Mutating a nanobody against a HigA family antidote protein

The target is a bacterial addiction module antidote protein of the HigA family, or possibly one domain of it.

Target sequence: MIPEFAGTAESVSRDEGLYRPHPGDVFKRRCLSKSRLKQPEIAALMGISPKHLSRFINGHVSVQIELARKLESVTNISAAAWLNYQNAYDLYKTSSSKPAKQLIYG

Starting nanobody: QVKLEESGGGLVQAGGSLRLSCAASGRTFSLSPMGWFRQTPGKERELVAAIGAFDSSTHYADSVKGRFTISRDNAKSTVYLQMNSLKPEDTAVYYCAAFNRRDIGLYWGPGTQVTVSS

Here is the predicted structure of the unmutated complex.
Amino acid sequence: MIPEFAGTAESVSRDEGLYRPHPGDVFKRRCLSKSRLKQPEIAALMGISPKHLSRFINGHVSVQIELARKLESVTNISAAAWLNYQNAYDLYKTSSSKPAKQLIYG
Amino acid sequence: QVKLEESGGGLVQAGGSLRLSCAASGRTFSLSPMGWFRQTPGKERELVAAIGAFDSSTHYADSVKGRFTISRDNAKSTVYLQMNSLKPEDTAVYYCAAFNRRDIGLYWGPGTQVTVSS
């Protein structure tokens, strides 16, 4: 048995509330799936190494400002949106932390 | 939409030089990565050189490193490939390509022939 969710509809709630894909998976699914270019060619056009691109796609590299700008140059997704994907991923990876007890404003 | 047109190809002796130009019209040129590909009969197209959109980062195929230089002039919406120390194996049709951001594809020019005689 592969425990992606133990195979229940309960996983729908967990997908929406808990799981956020790594930005590299977003890039693979929304962008690469339609490309006829080889990954080394894409990396060259982005101005990064093929290893760096592969590591990003596979979830081993976080999106920072420089990578976000390079992703914007090769996608219809803005640098800010890429950074937001990264933030969403990071927050869900750390969501087991206790919430802050105090209000910031008010 | 982008329209690309190459120029500067031709016949040259081994050891010589050529400068290819690729004029782009249409979309915002300075925001697109650009590249040069080449193809010989019976082989797949090969990326020769690429230049990034905003940081002017460059990439070269190992076979041309040190001999070819890619550059861009955003004011003229033009990308160049300076080809020095040409060898007979550089003989190919050279295609300019501009990045299509929607689906990680390329707009292509019609190509220009480069022939290097020994």

The site spans target helix residues F27, C31, L32, K34, E41, I42, A44 to M46, E66, R69, K70 and E72 to V74, plus loop residues S35, L37, K38, G47, T75 and N76. Numbering is sequential along each chain and follows no antibody scheme.

All structures and effects here come from computer prediction, and none has been measured. Mutations are always in the nanobody, and each variant is made from and compared with the working design, the best one so far.

1. L31I, G35R and F99Q change two CDR1 residues that graze target S73 and L45 respectively, and a CDR3 ring resting on target L45 and V74. Is this variant predicted to bind more tightly than the starting design? No, much less tightly. No reliable pose emerges. Bringing arginine and glutamine near a hydrophobic patch may be costly, though the mutations cannot be judged separately.

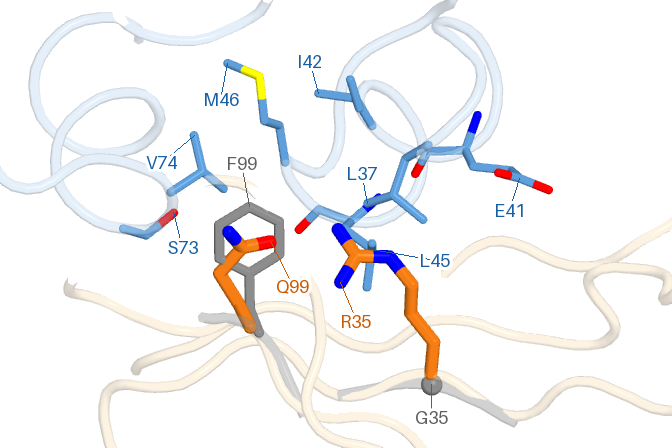
F99Q and G35R are laid onto the earlier pose near target L45 and V74, with old side chains gray, new ones orange and target residues blue. Here and below, any dashes link polar atoms that lie close in one sampled model; the text follows the consensus of the predictions, so the two can differ.

2. F54T replaces a CDR2 ring lying against target R69 and S73, and R102I a CDR3 arginine that brushes target N76. How is predicted binding affected? Negatively. The model cannot place this variant with confidence. Threonine may offer too little surface in place of the ring, but R102I could also be responsible.

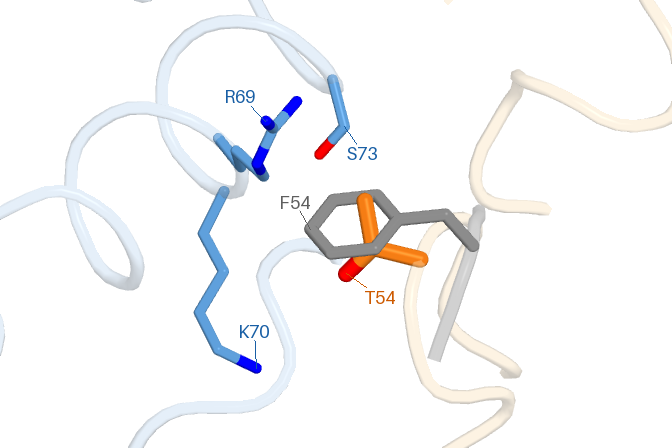
F54T is shown with target R69, K70 and S73.

3. P33G removes a CDR1 proline nestled against target L45 and S73, while L106N replaces a CDR3 leucine touching target L37. Would the modelled binder hold on more firmly? No, far less firmly. Its pose is uncertain. Glycine loosens the backbone and asparagine is polar, so two nonpolar contacts are probably weakened at once.

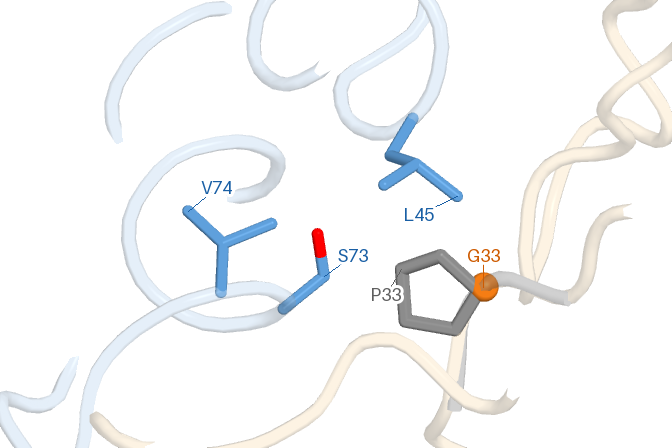
P33G is laid onto the earlier pose beside target L45, S73 and V74.

4. G35D puts an acid where a CDR1 glycine skims target L45, and F54T again removes the ring on target R69 and S73. Would this pair give a better predicted binder? No, a much worse one, with no dependable pose. The loss exceeds that of the other F54T variant, hinting that position 35 accepts a charge poorly, as it may have with arginine.

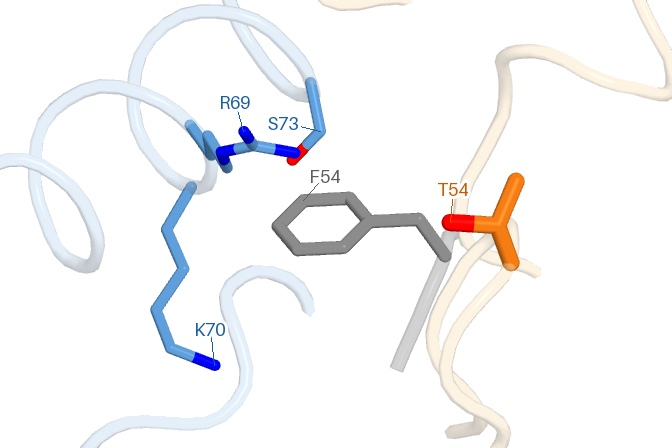
F54T is laid onto the earlier pose beside target R69, K70 and S73.

5. D103S and I104F change neighbors in CDR3. D103 lightly touches target C31, K34 and S35, while I104 sits on target F27, C31, S35 and I42, its backbone hydrogen-bonded to S35. Is predicted binding weaker or stronger? Stronger, and this becomes the working design. F104 keeps those contacts and adds target L32, V74 and T75, while S103 only grazes target K34. The larger ring probably fills this hydrophobic pocket better, although the serine may contribute.

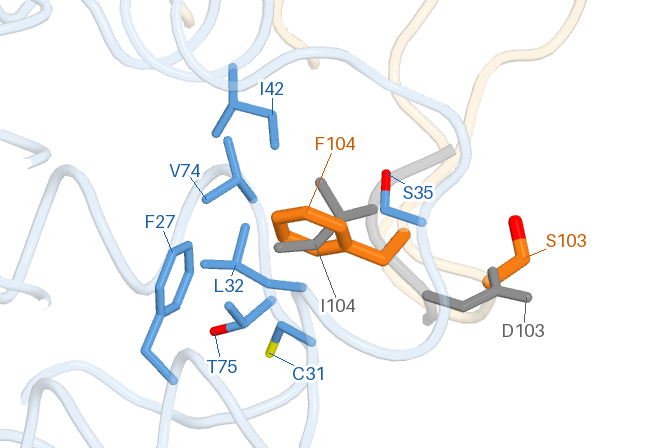
I104F and D103S are shown with target F27, C31, L32, S35, I42, V74 and T75.

6. P33A replaces the proline on target L45 and S73, and F104P the ring in the pocket around target F27. In what direction, if any, does predicted binding move? Steeply downward. A33 keeps its neighbors and adds a backbone hydrogen bond to target S73, but P104 rests only on target K34. The pose shifts, and binder R101 stops packing on target S73, V74 and T75. The emptied pocket is a likely cause, and proline also lacks a backbone NH for hydrogen bonding.

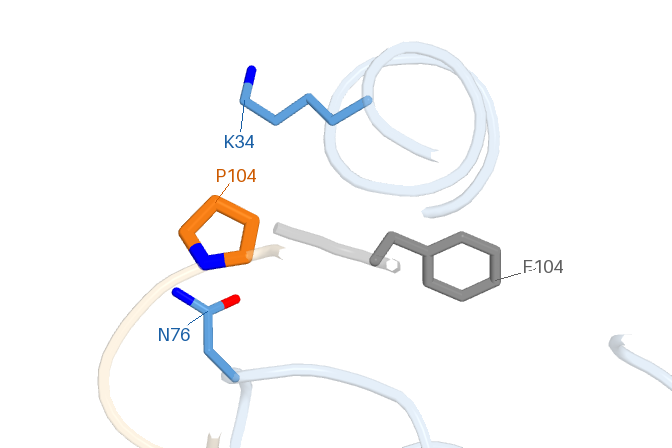
F104P is shown with target K34 and N76, with the old binder laid onto the new pose.

7. S32L and F54Y change CDR1 and CDR2 residues that have no steady target contact in the working design, and R102S shortens the arginine brushing target N76. Is this variant expected to bind more tightly? Yes, and it becomes the working design. L32 and Y54 make no steady contact either, but the backbone of S102 hydrogen-bonds to target K34. That bond may help, as may removing a positive charge near a lysine, though no mutation is tested alone.

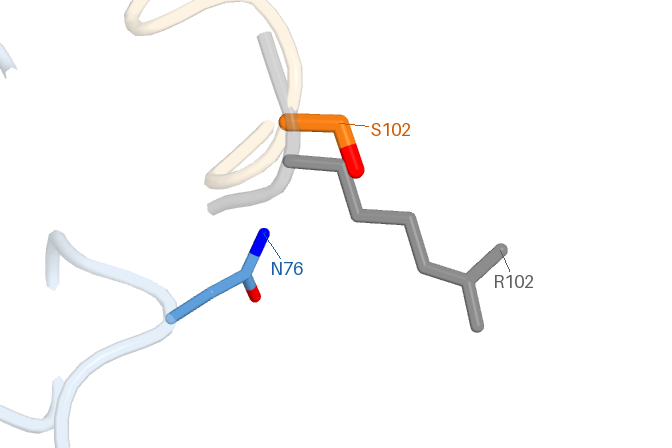
R102S is shown with target N76.

8. P33L enlarges the proline against target L45 and S73, and G52N adds a side chain where CDR2 just reaches target L45. What happens to predicted binding? It suffers badly, and no trustworthy pose is found. Both positions face the same target leucine, so the added bulk may crowd it.

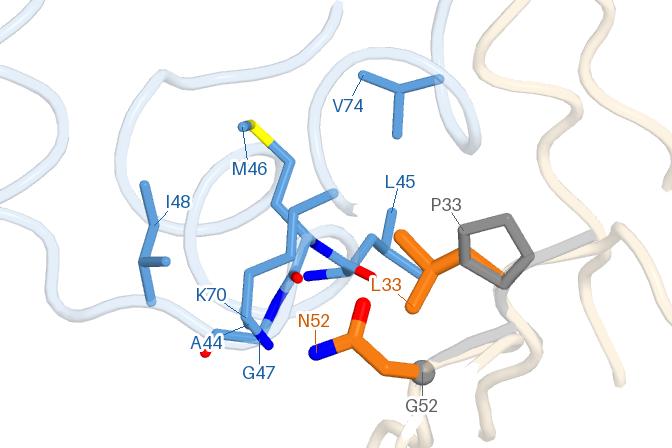
P33L and G52N are laid onto the earlier pose near target A44 to I48, K70 and V74.

9. In CDR2, A50Y replaces a small residue against target A44 and L45. D55S removes an aspartate that forms a salt bridge with target K70 but also lies near the like-charged target E66. Would the predicted grip be firmer? No, far weaker. The binder has no convincing placement. Tyrosine may not fit against the helix, and losing the salt bridge may outweigh any relief from repulsion.

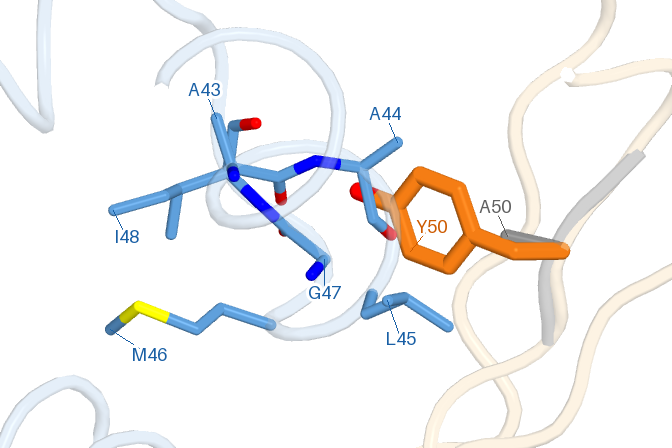
A50Y is laid onto the earlier pose beside target A43 to I48.

10. G52R changes the glycine near target L45, F99Y adds a hydroxyl to the ring now on target L37, L45 and V74, and R101Y replaces the CDR3 arginine lying along target S73, V74 and T75. Would these make a better binder in the model? No, a far worse one, without a credible pose. Arginine may be too large for position 52, but either tyrosine could share the blame.

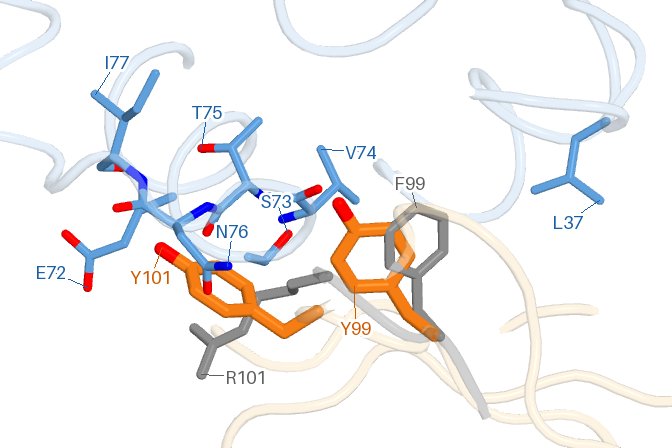
R101Y and F99Y are laid onto the earlier pose near target L37 and E72 to I77.

11. A50P alters the alanine on target A44 and L45, and R101S shortens the arginine along target S73 to T75. Should we expect weaker or stronger binding? Much weaker. P50 keeps the same contacts, while S101 packs only on target T75 and hydrogen-bonds to target N76. Binder Y54 gains a hydrogen bond to target E72 and contact with S73, but binder F99 leaves target L45. The new bonds apparently cannot offset the lost packing, or possible strain from the proline.

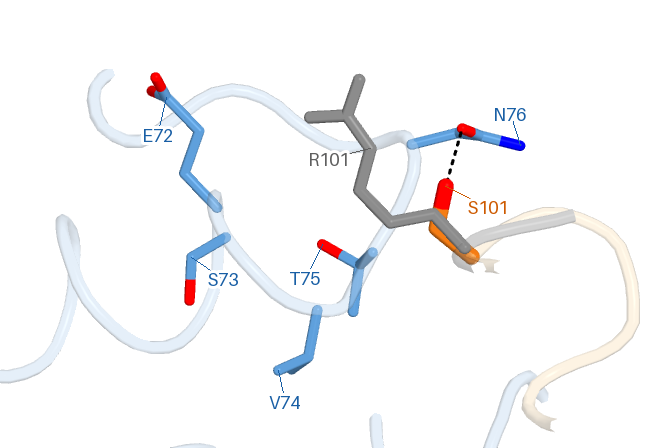
R101S is shown with target E72 to N76.

12. G52R again replaces the glycine near target L45, now with S103N at the serine grazing target K34. Which way, if at all, does computed binding go? Sharply down, and the pose is unresolved. S103N is a modest change at a peripheral position, so crowding by the arginine seems the likelier cause.

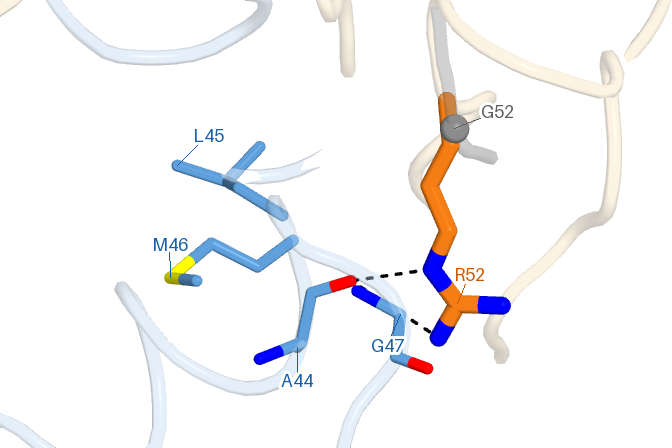
G52R is shown with target A44, L45, M46 and G47.

13. A53G trims a CDR2 alanine that skims target S73, and R101F puts a ring in place of the arginine on target S73 to T75. Does the model have this variant binding more tightly? No, less tightly. G53 grazes target L45, F101 covers target S73 to N76, and binder F37 gains contact with target E41. However, binder F99 loses target L37 and L45, so the ring or the more flexible CDR2 may disturb neighboring packing.

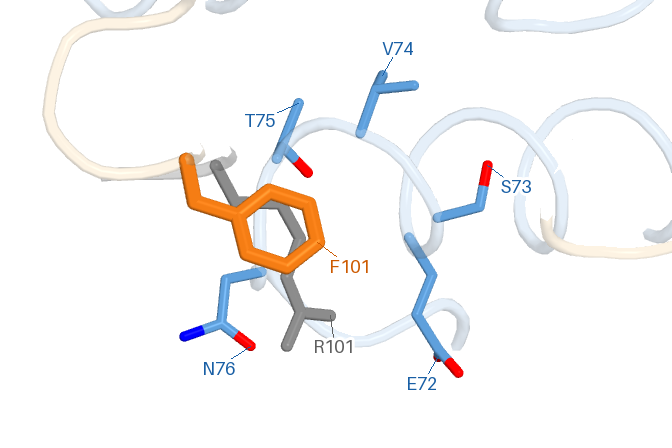
R101F is shown with target E72 to N76.

14. G52A adds a methyl near target L45, F99Y changes the ring on target L37, L45 and V74, and R101S shortens the arginine on target S73 to T75. How does predicted binding respond? Very negatively. A52 brushes target L45 to G47. Y99 hydrogen-bonds to the backbone of target V74 but loses L45, and S101 packs only on target T75, bonding to its backbone. Binder A50 also leaves target L45, and binder S102 loses its bond to target K34. Again, new polar contacts seem a poor trade for packing.

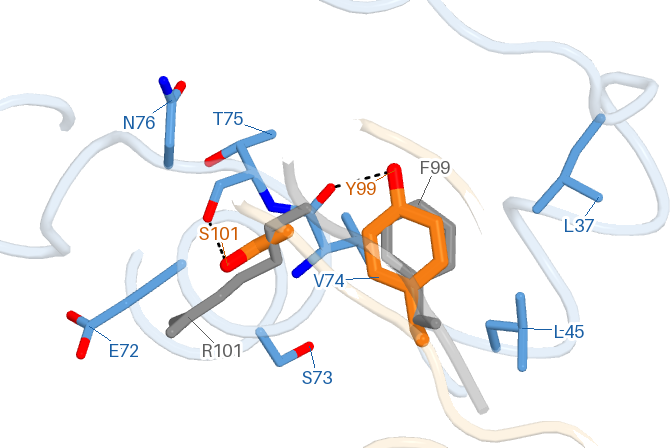
F99Y and R101S are shown with target L37, L45 and E72 to N76.

15. R101M replaces the arginine along target S73 to T75, and F104A removes the ring lodged among target F27, C31, S35, V74 and T75. Would the binder be expected to hold on more firmly? No, much less firmly. A104 has no steady contact, and the pose shifts as M101 takes over the pocket and forms a backbone hydrogen bond with target V74. Binder F37 reaches target L37, while binder S102 loses its bond to target K34. Filling the pocket from another position apparently does not replace the original arrangement.

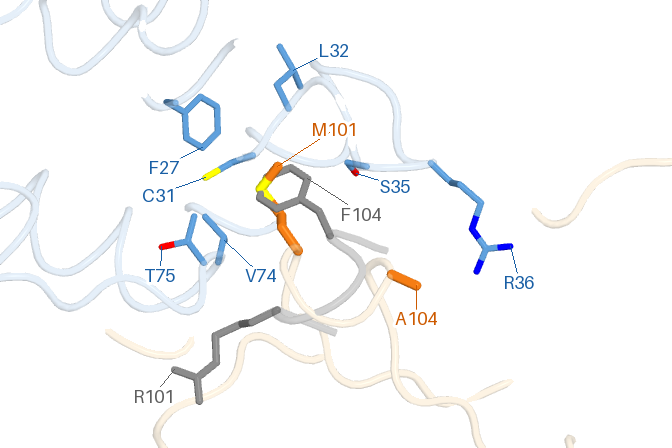
R101M and F104A are shown with target F27, C31, L32, S35, R36, V74 and T75.

16. G52A returns at the glycine near target L45, this time with F99L at the ring on target L37, L45 and V74. Would this give a better predicted binder? Yes, and it becomes the working design. A52 lightly touches target A44 to G47, and L99 packs only on target V74. Binder Y54 gains target K70, while binder P33 loses target S73 and binder A50 loses target L45. The contacts do not readily explain the gain. It does suggest that alanine was not the main problem in variant 14.

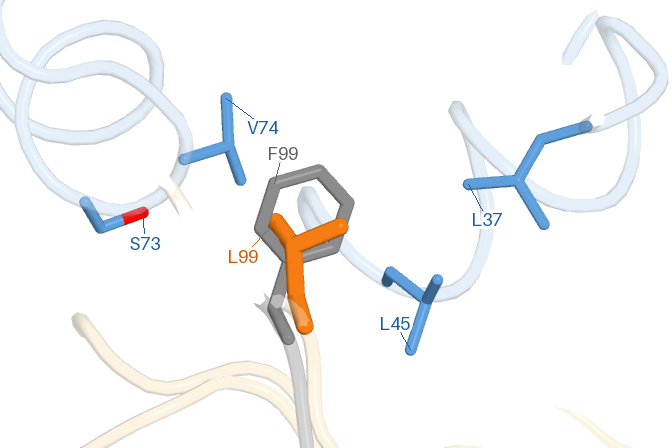
F99L is shown with target L37, L45, S73 and V74.

17. Y54E replaces the ring now against target R69 and K70, F104P the ring in the target's F27 pocket, and L106F the leucine on target L37. Is the computed binding weaker or stronger? Far weaker, with no reliable pose. Glutamate could in principle pair with the two basic residues, but any benefit is probably overwhelmed by emptying the pocket. The part played by L106F is unknown.

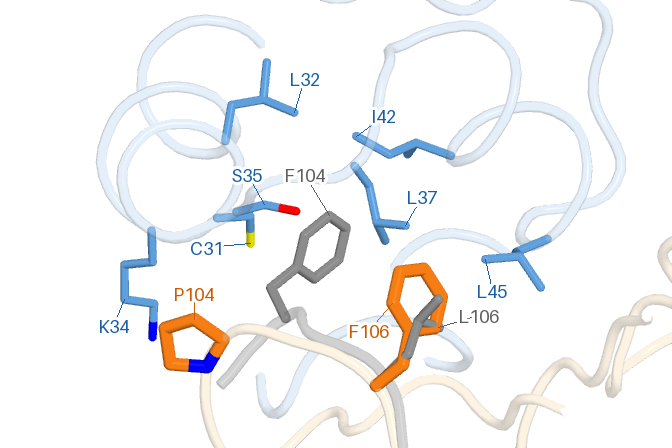
F104P and L106F are laid onto the earlier pose near target C31, L32, K34, S35, L37, I42 and L45.

The best design overall is variant 16, which carries S32L, G52A, F54Y, F99L, R102S, D103S and I104F. Its predicted binding is far better than at the start, and its interface is modelled with confidence.

Final nanobody: QVKLEESGGGLVQAGGSLRLSCAASGRTFSLLPMGWFRQTPGKERELVAAIAAYDSSTHYADSVKGRFTISRDNAKSTVYLQMNSLKPEDTAVYYCAALNRSSFGLYWGPGTQVTVSS

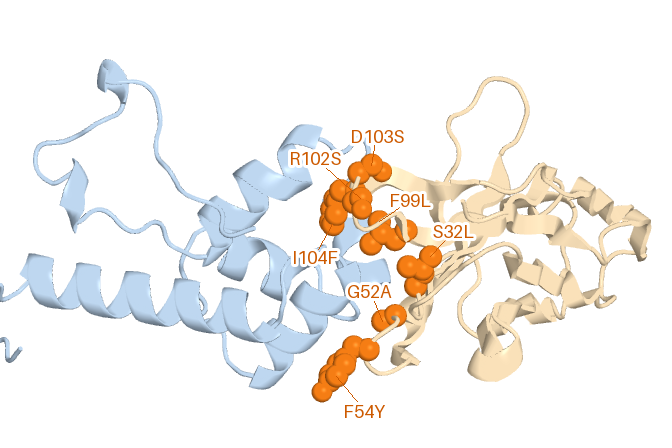
The final complex shows the target in pale blue, the binder in pale orange and side chains that differ from the start as orange spheres.

Because mutations always come in groups, preferences at single positions are inferences. The predictions favor a large hydrophobic side chain at binder position 104, with phenylalanine filling the pocket of target F27, C31, S35, I42 and V74. Nearby, they favor R101, which lies along target S73 to T75 and hydrogen-bonds to the backbone of target E72 and T75, and a serine at 102 bonding to target K34 and N76. Leucines at binder 99 and 106 cover target V74 and L37.

Facing target A44 and L45, the predictions favor compact binder residues: P33, G35, A50 and A52. At the edges, binder Y54 rests on target R69 and K70, and binder D55 pairs with that lysine. Binder framework residues E44 and L47 meet target K38 and E41 respectively.

The predictions disfavor variants that put proline or alanine at binder 104, replace P33 or R101, add bulk or charge at 35, 50 or 52, or place a polar group at 99. Extra hydrogen bonds do not rescue the variants that lose their main packing.